# Substitutions in an antibody Fv against a cardiolipin synthase N-terminal domain-containing protein

The target was a cardiolipin synthase N-terminal domain-containing protein from the Terrabacteria group, possibly a single domain of it.

Target sequence: MAKTRWSELSDREKTAVLTVGSVQISLLLTALADIYRRPAGEIRGNKWAWVAVSFVNFIGPISYFTFGRKR

Starting Fv: VH: EVQLVESGGNLVQPGGSLRLSCEVSGFPISKFFMSWVRQAPGQGLEWLSIIVKKGFAFYAESVKDRFTISRPDSKNTLYLQMNSLRAEDTGTYFCARLNLKYQSAMDVWGQGTTVTVSS VL: DIQMTQSPSSLSASVGDRVTITCQASQDIGDNLNWYQQKPGKAPKLLIYGASNLHTGVSSKFSGSGSGTHFTLTISSLQPEDIATYYCQQNGDLPISFGGGTKVEIK

Modelled complex:
């Protein structure tokens, strides 16, 4: 997909971009908050590695919630 | 050839402010988490702050609300703004790089810059 | 907050002696424990990361072990260049914290 300026987007496209971006930011903040509050013994691996992973798109936070916490 | 060089340490009065710099060479600072650690004279190491990304930083409770870590994208430099300085803030201040390759250990350190808070 | 208790606070040993330093975490941190060496007037230097992994360029006379709450650093044969203060550091939880240090000297 070629780079598209914001001004060239339809209202529908603008709404989709803002919605996806809002979900991604919400997942990021939720993952970071969970990493912050959760005891180290309940985390698989290293908290700082999961902090780094959480900044990777929406997939990063999902990976944290799926694989980063002990059952 | 990876190097961290701190500067800006000085003698200041209590209540004063000081900004420390850590100039980075040999790697892009934006690709790593960066941290400040201090050491009072004759004492151990005390972690102060870490910046993980612009707008995302964590602080030790002892310096929260007084110190601000930053790394402007246009510079390969880490900063520590220190406000409302107290005598207990006296010490040597190190910047350090955290490396995810080494389980987020602090694999590179600067030589330190000395801050003295005294009336 | 996780408190790191390091012992002994100082020790003195002969050249060639095996030296063991211990570090205790107040909570389970898995293997998220690192060891640093600091010579007088110098910056700390990473020795061991992840409890037991030798950092690049560090002498194999240093070894680390442990997990959970109890950790050890061992110097297999103490030499004059090993005179330093050694610190453990946990990075399993926020905030990051260091042990109080162990000053190692030669008799």
């Amino acid at each position: 997909m070629a780079k598209t300026r914001w001004s060239e987007l339809s209202d529908r496209e603008k709404t989709a971009v803002l919605t996806v971006g809002s979900v991604q930011i919400s997942l990021l903040l939720t993952a970071l908050a969970d990493i912050y509050r959760r005891p180290a013994g309940e985390i698989r691996g290293n908290k700082w590695a999961w902090v780094a992973v959480s900044f990777v798109n929406f997939i990063g936070p999902i990976s944290y919630f799926t694989f980063g916490r002990k059952r | 050839e990876v190097q961290l060089v701190e500067s800006g340490g000085n003698l200041v009065q209590p209540g004063g402010s000081l900004r420390l710099s850590c100039e980075v060479s040999g790697f892009p600072i934006s690709k790593f988490f960066m941290s400040w650690v201090r050491q009072a004279p004759g004492q151990g190491l005390e972690w102060l702050s870490i910046i993980v990304k612009k707008g995302f930083a964590f602080y030790a409770e002892s310096v929260k609300d007084r110190f601000t870590i930053s790394r402007p994208d246009s510079k390969n430099t880490l900063y520590l703004q220190m406000n409302s300085l107290r005598a207990e803030d006296t010490g040597t201040y190190f910047c350090a790089r955290l490396n995810l390759k080494y389980q987020s250990a602090m694999d590179v350190w600067g030589q330190g810059t000395t801050v003295t808070v005294s009336s | 907050d996780i408190q790191m208790t390091q012992s002994p606070s100082s020790l003195s040993a002969s050249v060639g002696d095996r030296v063991t330093i211990t570090c205790q975490a107040s909570q389970d941190i898995g293997d998220n424990l690192n060891w640093y060496q600091q010579k007088p007037g110098k910056a700390p230097k990473l020795l061991i990361y992840g409890a037991s992994n030798l950092h690049t360029g560090v002498s194999s006379k240093f070894s680390g072990s442990g997990s959970g709450t109890h950790f050890t650093l061992t110097i297999s044969s103490l030499q004059p260049e090993d005179i330093a203060t050694y610190y453990c550091q946990q990075n399993g939880d926020l905030p990051i914290s260091f042990g109080g240090g162990t000053k190692v000297e030669i008799k």

The site comprised two largely hydrophobic helical stretches, one bearing Leu29, Leu32 and Tyr36, the other Trp48, Val51 and Phe55, and the more polar segment between them. Target residues carry no prefix, while H: and L: mark the binder's heavy and light chains, each numbered sequentially.

All structures were predicted, and the binding outcomes were computed from their interfaces, not measured. Each design was built on and compared with the best so far, called the template.

## Design 1: H:p.Phe33Leu

H:Phe33 in CDR-H1 lay against Trp48, Val51 and Ala52. With leucine, predicted affinity was essentially unchanged, and the template was kept. Leucine reached only Trp48 and nearby contacts rearranged, suggesting that the ring's wider coverage was dispensable.

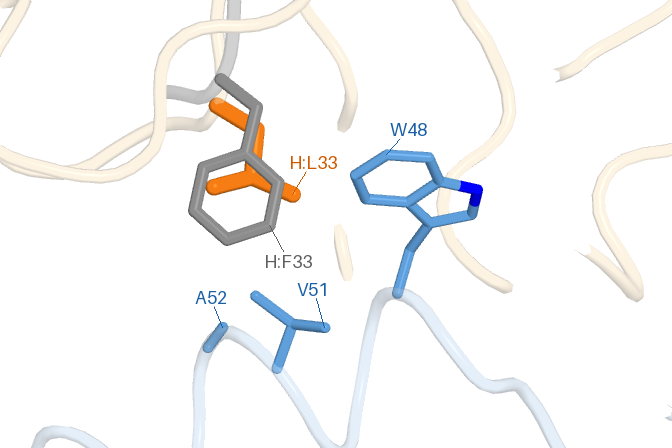
H:p.Phe33Leu beside Trp48, Val51 and Ala52, with the old side chain gray, the new one orange and target residues blue. In every panel, a dashed line is a polar contact in that particular model; a bond that most other predictions lack is treated as absent in the text.

## Design 2: H:p.Ile50Pro/L:p.Asp28Ile

H:Ile50 in CDR-H2 touched Trp48, and L:Asp28 in CDR-L1 shared a backbone hydrogen bond with Gly41. Predicted affinity decreased. No reliable pose emerged. Proline may have distorted the strand leading into CDR-H2, but neither substitution was tested alone.

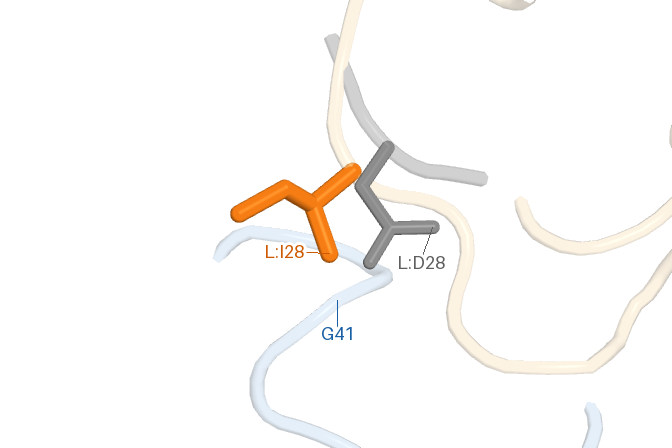
L:p.Asp28Ile beside Gly41.

## Design 3: H:p.Lys53Leu

H:Lys53 in CDR-H2 rested against Phe55. Leucine decreased predicted affinity. The binder could not be placed with confidence, so contacts did not explain why a hydrophobic replacement fared poorly beside an aromatic ring.

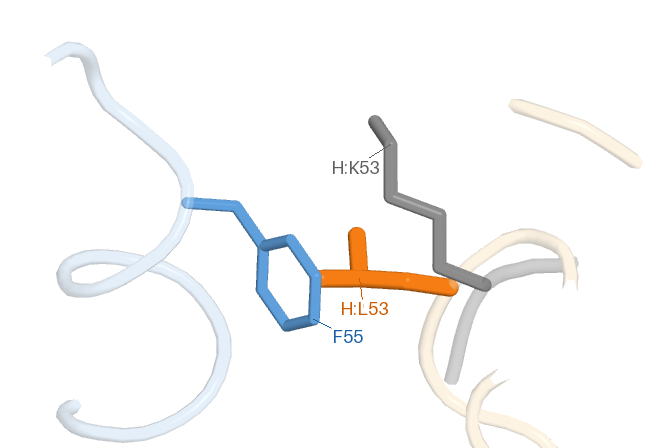
H:p.Lys53Leu near Phe55, overlaid on the template's pose.

## Design 4: H:p.Phe58Leu

H:Phe58 in CDR-H2 contacted Tyr36 and Trp48. Predicted affinity increased with leucine, and this design became the template. H:Leu58 kept only the Trp48 contact. The smaller side chain may have eased crowding around that tryptophan, which H:Ile50 also touched.

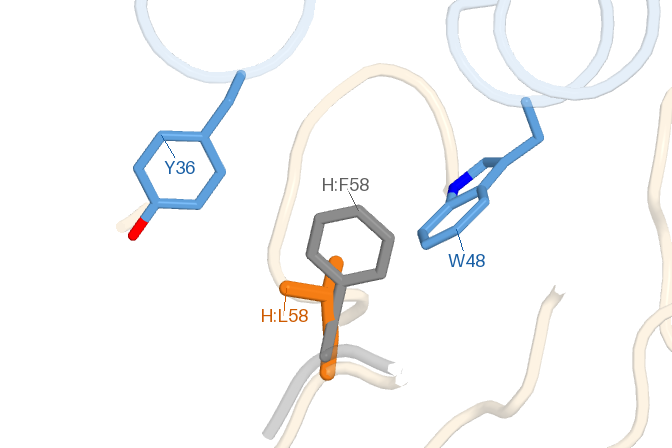
H:p.Phe58Leu beside Tyr36 and Trp48.

## Design 5: L:p.Asn32Glu

L:Asn32 in CDR-L1 lay against Asn46, hydrogen-bonding to it and to the Gly45 backbone. Glutamate brought a large decrease in predicted affinity. It still bonded to Asn46 but exchanged the backbone of Gly45 for that of Asn46, while H:Leu100 in CDR-H3 lost Ala52. Glutamate lacks the amide's hydrogen-bond donor, and its charge was probably costly to bury.

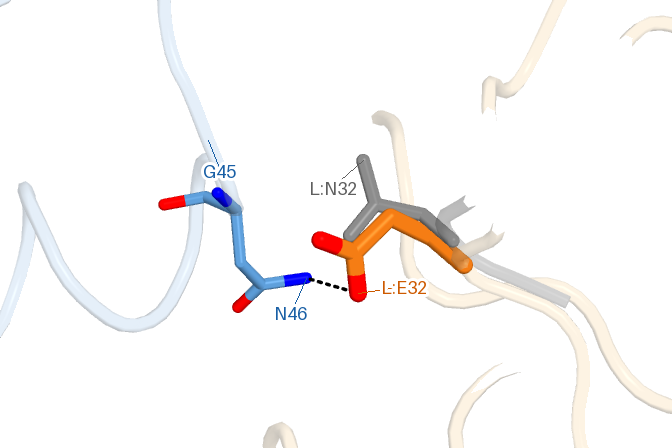
L:p.Asn32Glu beside Gly45 and Asn46.

## Design 6: H:p.Leu58Trp

The template's H:Leu58 touched Trp48. Tryptophan in its place decreased predicted affinity. The pose shifted, putting the new ring against Val51. H:Phe33 lost Val51 and Ala52, and H:Val52 lost Val51, although new contacts formed elsewhere with Trp48 and Ala52. The indole was probably too bulky for the earlier arrangement.

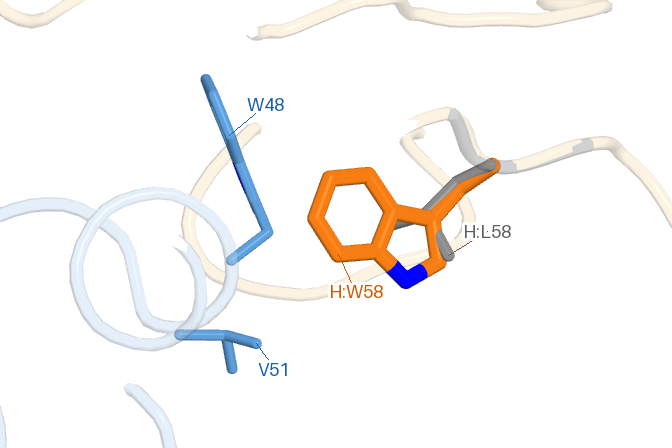
H:p.Leu58Trp near Trp48 and Val51, with the old binder overlaid on the new pose.

## Design 7: H:p.Val52Thr/L:p.Asn32Tyr

H:Val52 in CDR-H2 contacted Val51 and Phe55, while L:Asn32 bonded to Gly45 and Asn46. Predicted affinity decreased sharply, and the pose was uncertain. Either a hydroxyl in the hydrophobic patch or a large ring at the polar loop could have been responsible.

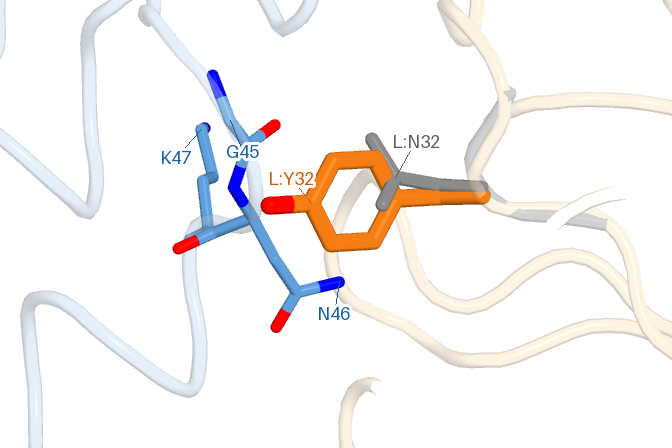
L:p.Asn32Tyr near Gly45, Asn46 and Lys47, overlaid on the template's pose.

## Design 8: H:p.Phe56Leu

H:Phe56 in CDR-H2 spanned both helices, touching Leu29, Leu32 and Phe55. Leucine greatly decreased predicted affinity and left no dependable pose. Hydrophobicity alone seemed insufficient here, as bridging the helices probably required the ring's reach and flat face.

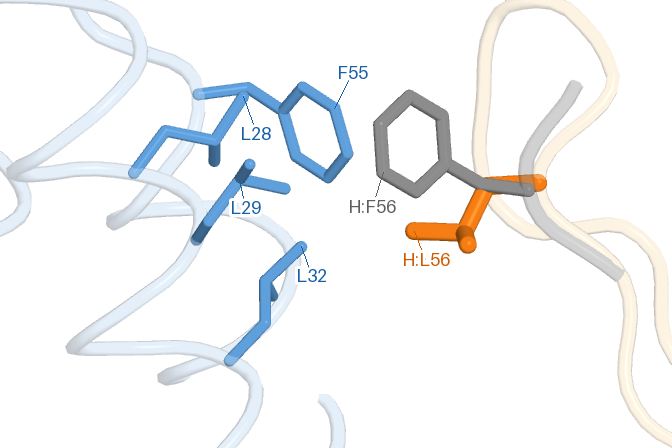
H:p.Phe56Leu near Leu28, Leu29, Leu32 and Phe55, overlaid on the template's pose.

## Design 9: H:p.Phe56Asn/L:p.Asp93Ile

H:Phe56 sat among Leu29, Leu32 and Phe55, and L:Asp93 in CDR-L3 touched Ala40 and formed a salt bridge with Lys47. A large decrease in predicted affinity followed, with no trustworthy pose. The pair removed both a bridging ring and a complementary charge, and their effects could not be separated.

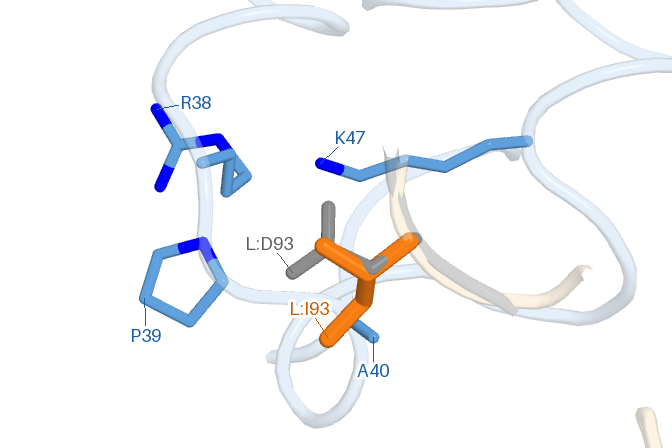
L:p.Asp93Ile near Arg38, Pro39, Ala40 and Lys47, overlaid on the template's pose.

## Design 10: L:p.Leu94Ile

L:Leu94 in CDR-L3 lay against Tyr36 and Trp48. Isoleucine increased predicted affinity and joined H:Leu58 in the template. It kept both aromatic contacts and also reached Lys47. Because the two side chains are isomers, the gain probably came from shape, with branching nearer the backbone fitting this surface better.

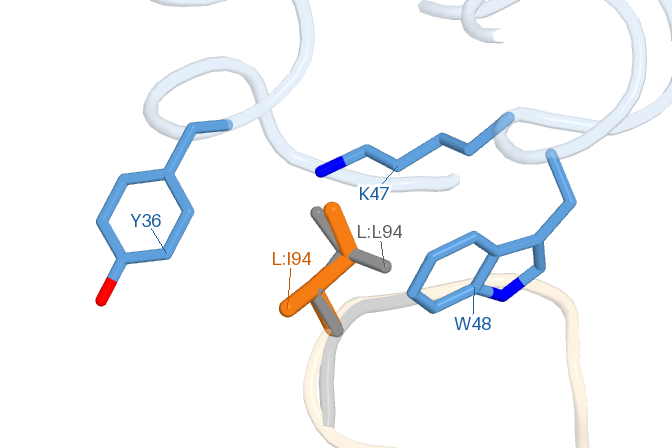
L:p.Leu94Ile beside Tyr36, Lys47 and Trp48.

## Design 11: H:p.Leu58Tyr/L:p.Ile94Trp

H:Leu58 touched Trp48, and L:Ile94 touched Tyr36, Lys47 and Trp48. With both made aromatic, predicted affinity decreased. Each new ring contacted Tyr36 and Trp48, and L:Asp93 gained a hydrogen bond to the Ala40 backbone. However, L:Trp94 missed Lys47 and H:Leu100 lost Ala49. Two large rings may have overfilled the same patch.

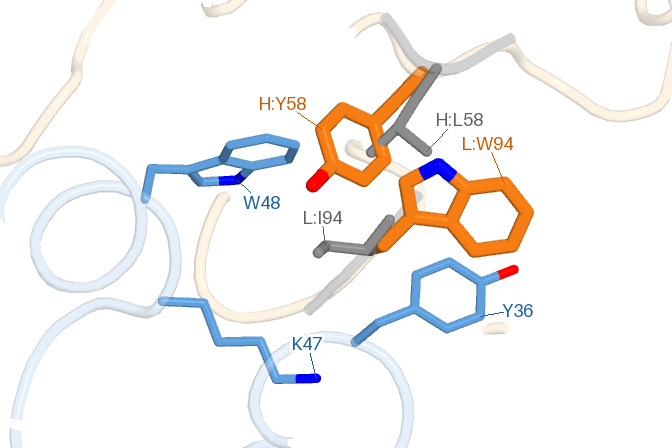
H:p.Leu58Tyr/L:p.Ile94Trp beside Tyr36, Lys47 and Trp48.

## Design 12: H:p.Lys53Leu/L:p.Asp93Asn

H:Lys53 contacted Phe55, while L:Asp93 touched Ala40 and paired with Lys47. Removing both charges decreased predicted affinity. H:Leu53 still met Phe55, now joined by H:Lys54, and L:Asn93 kept Ala40 but replaced the salt bridge with a hydrogen bond. That exchange may have contributed, although the heavy-chain substitution had already been unfavorable alone.

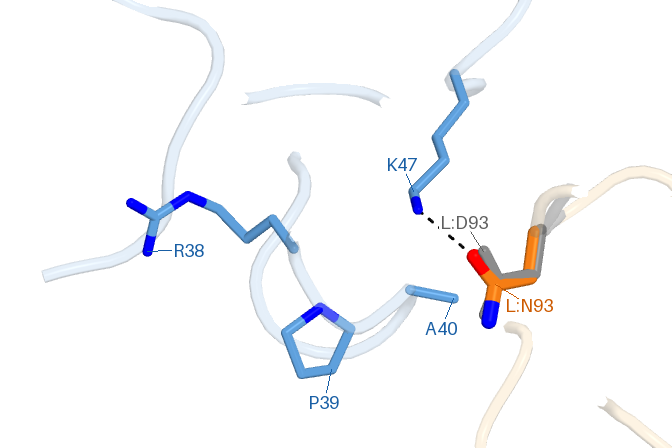
L:p.Asp93Asn beside Arg38, Pro39, Ala40 and Lys47.

## Design 13: H:p.Ile50Phe

H:Ile50 rested on Trp48. Predicted affinity decreased with phenylalanine. The ring still met Trp48, but despite some new contacts elsewhere, H:Phe33 lost Val51, H:Val52 lost Phe55 and H:Phe56 exchanged Leu29 for Val51. The added bulk probably pushed neighboring side chains out of their preferred positions.

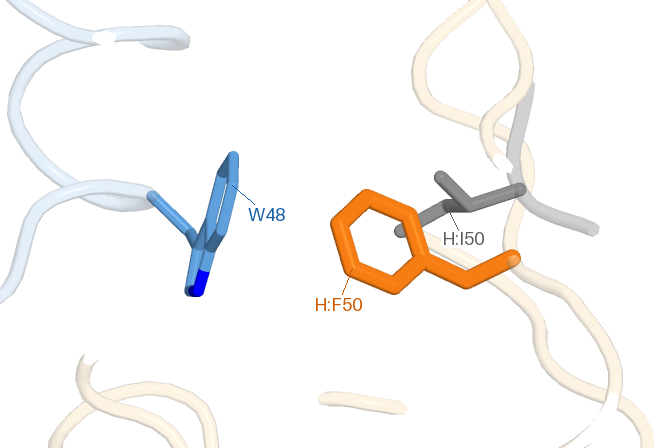
H:p.Ile50Phe beside Trp48.

## Design 14: H:p.Phe56His/H:p.Ser104Arg

H:Phe56 covered Leu29, Leu32 and Phe55, and H:Ser104 in CDR-H3 hydrogen-bonded to Asn46 and touched Trp48. Predicted affinity decreased steeply, and the binder's placement was unresolved. Histidine may have been too polar for the hydrophobic patch, or arginine too large and too positive so near Lys47.

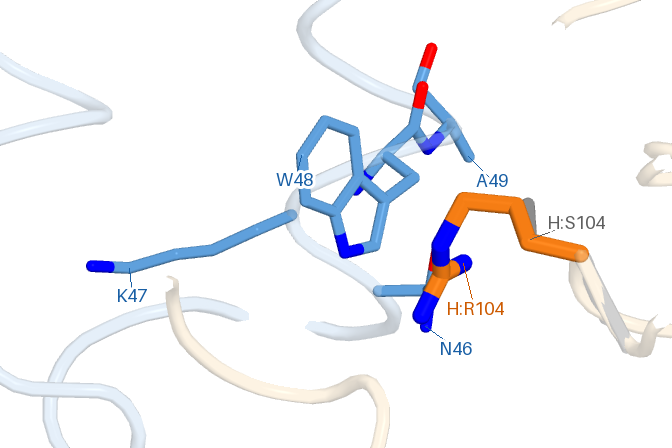
H:p.Ser104Arg near Asn46, Lys47, Trp48 and Ala49, overlaid on the template's pose.

## Design 15: H:p.Lys53Phe/L:p.Asp28Thr

H:Lys53 lay against Phe55, whereas L:Asp28 only grazed Ala40 and Gly41 in this template. The result was a large decrease in predicted affinity. Without a reliable pose the cause remained unclear, though it echoed the earlier hydrophobic replacements of H:Lys53.

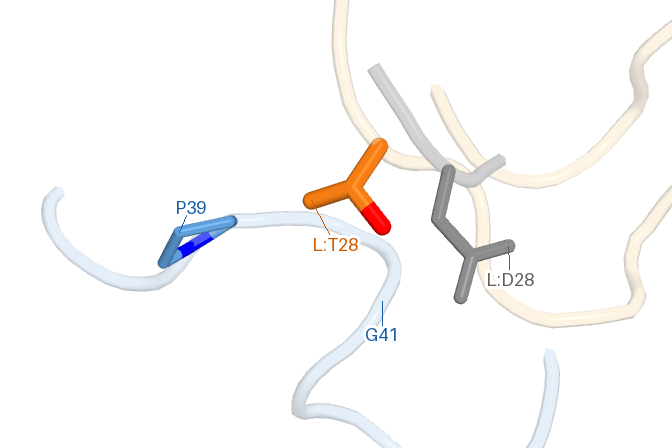
L:p.Asp28Thr beside Pro39 and Gly41.

## Design 16: H:p.Ile50Thr/H:p.Leu58Phe

H:Ile50 and H:Leu58 both contacted Trp48. Together the substitutions increased predicted affinity, and both entered the template. H:Thr50 kept Trp48, and the restored H:Phe58 touched Tyr36 and Trp48. L:Asp93 gained a backbone hydrogen bond to Trp48, while L:Ile94 lost Lys47.

Leucine had earlier outperformed H:Phe58 when H:Ile50 was present, so the two positions may share limited space, with the smaller threonine making room for the ring. Neither substitution was tested alone on this template.

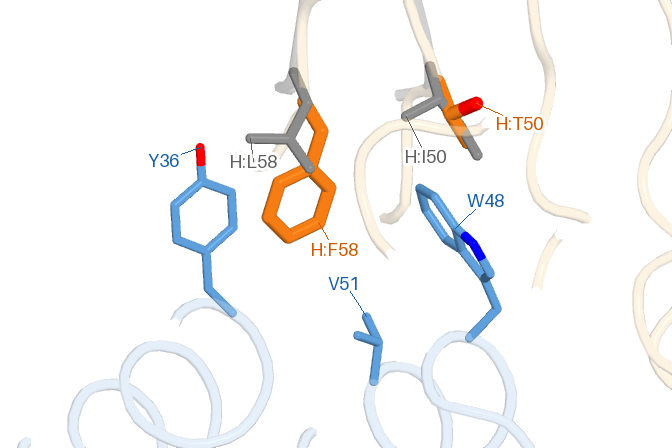
H:p.Ile50Thr/H:p.Leu58Phe beside Tyr36, Trp48 and Val51.

## Design 17: L:p.Asp93Leu/L:p.Ile94Ser

L:Asp93 engaged Ala40, Lys47 and Trp48, and L:Ile94 lay against Tyr36 and Trp48. This pair greatly decreased predicted affinity. L:Leu93 touched Ile35, Tyr36, Lys47 and Trp48 but made neither the salt bridge nor the backbone hydrogen bond. L:Ser94 scarcely reached the two aromatic rings, and H:Phe33 lost Val51. Leucine's new packing apparently could not offset the combined losses.

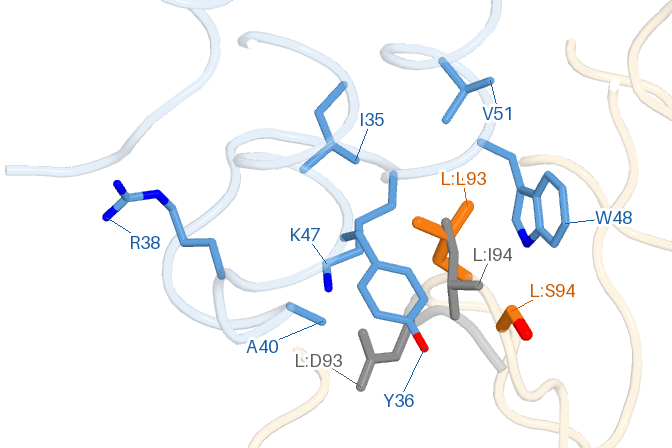
L:p.Asp93Leu/L:p.Ile94Ser among Ile35, Tyr36, Ala40, Lys47 and Trp48.

## The resulting Fv and the target's preferences

Design 16 was the best overall: VH: EVQLVESGGNLVQPGGSLRLSCEVSGFPISKFFMSWVRQAPGQGLEWLSTIVKKGFAFYAESVKDRFTISRPDSKNTLYLQMNSLRAEDTGTYFCARLNLKYQSAMDVWGQGTTVTVSS VL: DIQMTQSPSSLSASVGDRVTITCQASQDIGDNLNWYQQKPGKAPKLLIYGASNLHTGVSSKFSGSGSGTHFTLTISSLQPEDIATYYCQQNGDIPISFGGGTKVEIK

It differed from the start only by H:p.Ile50Thr/L:p.Leu94Ile, since H:Phe58 had been restored. Its predicted affinity was greatly increased over that of the starting Fv, and its interface was modelled with moderate confidence.

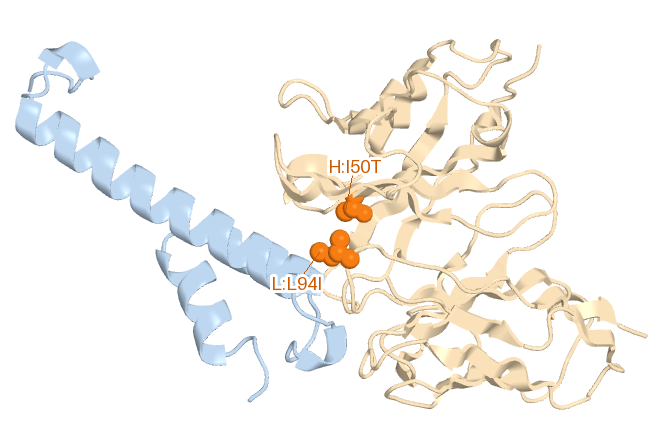
The whole final complex, with the target pale blue, the binder pale orange and the side chains that differ from the start as orange spheres.

On the hydrophobic helices, the predictions favored a phenyl ring at H:Phe56 to span Leu29, Leu32 and Phe55, and they preferred H:Lys53 to hydrophobic replacements. Around Tyr36 and Trp48 they favored balanced volume: a β-branched L:Ile94, with H:Ile50 paired with H:Leu58 or, better, the smaller H:Thr50 paired with H:Phe58. H:Phe33 tolerated leucine.

At the polar segment, they favored the short, neutral amide of L:Asn32 against Gly45 and Asn46. They also supported an acidic L:Asp93 facing Lys47 and a small hydroxyl at H:Ser104 facing Asn46, although these were changed only in paired substitutions. They disfavored shrinking H:Phe56, placing charge or bulk against Asn46, giving up the CDR-L3 salt bridge together with its neighboring packing, and crowding Trp48 with larger rings.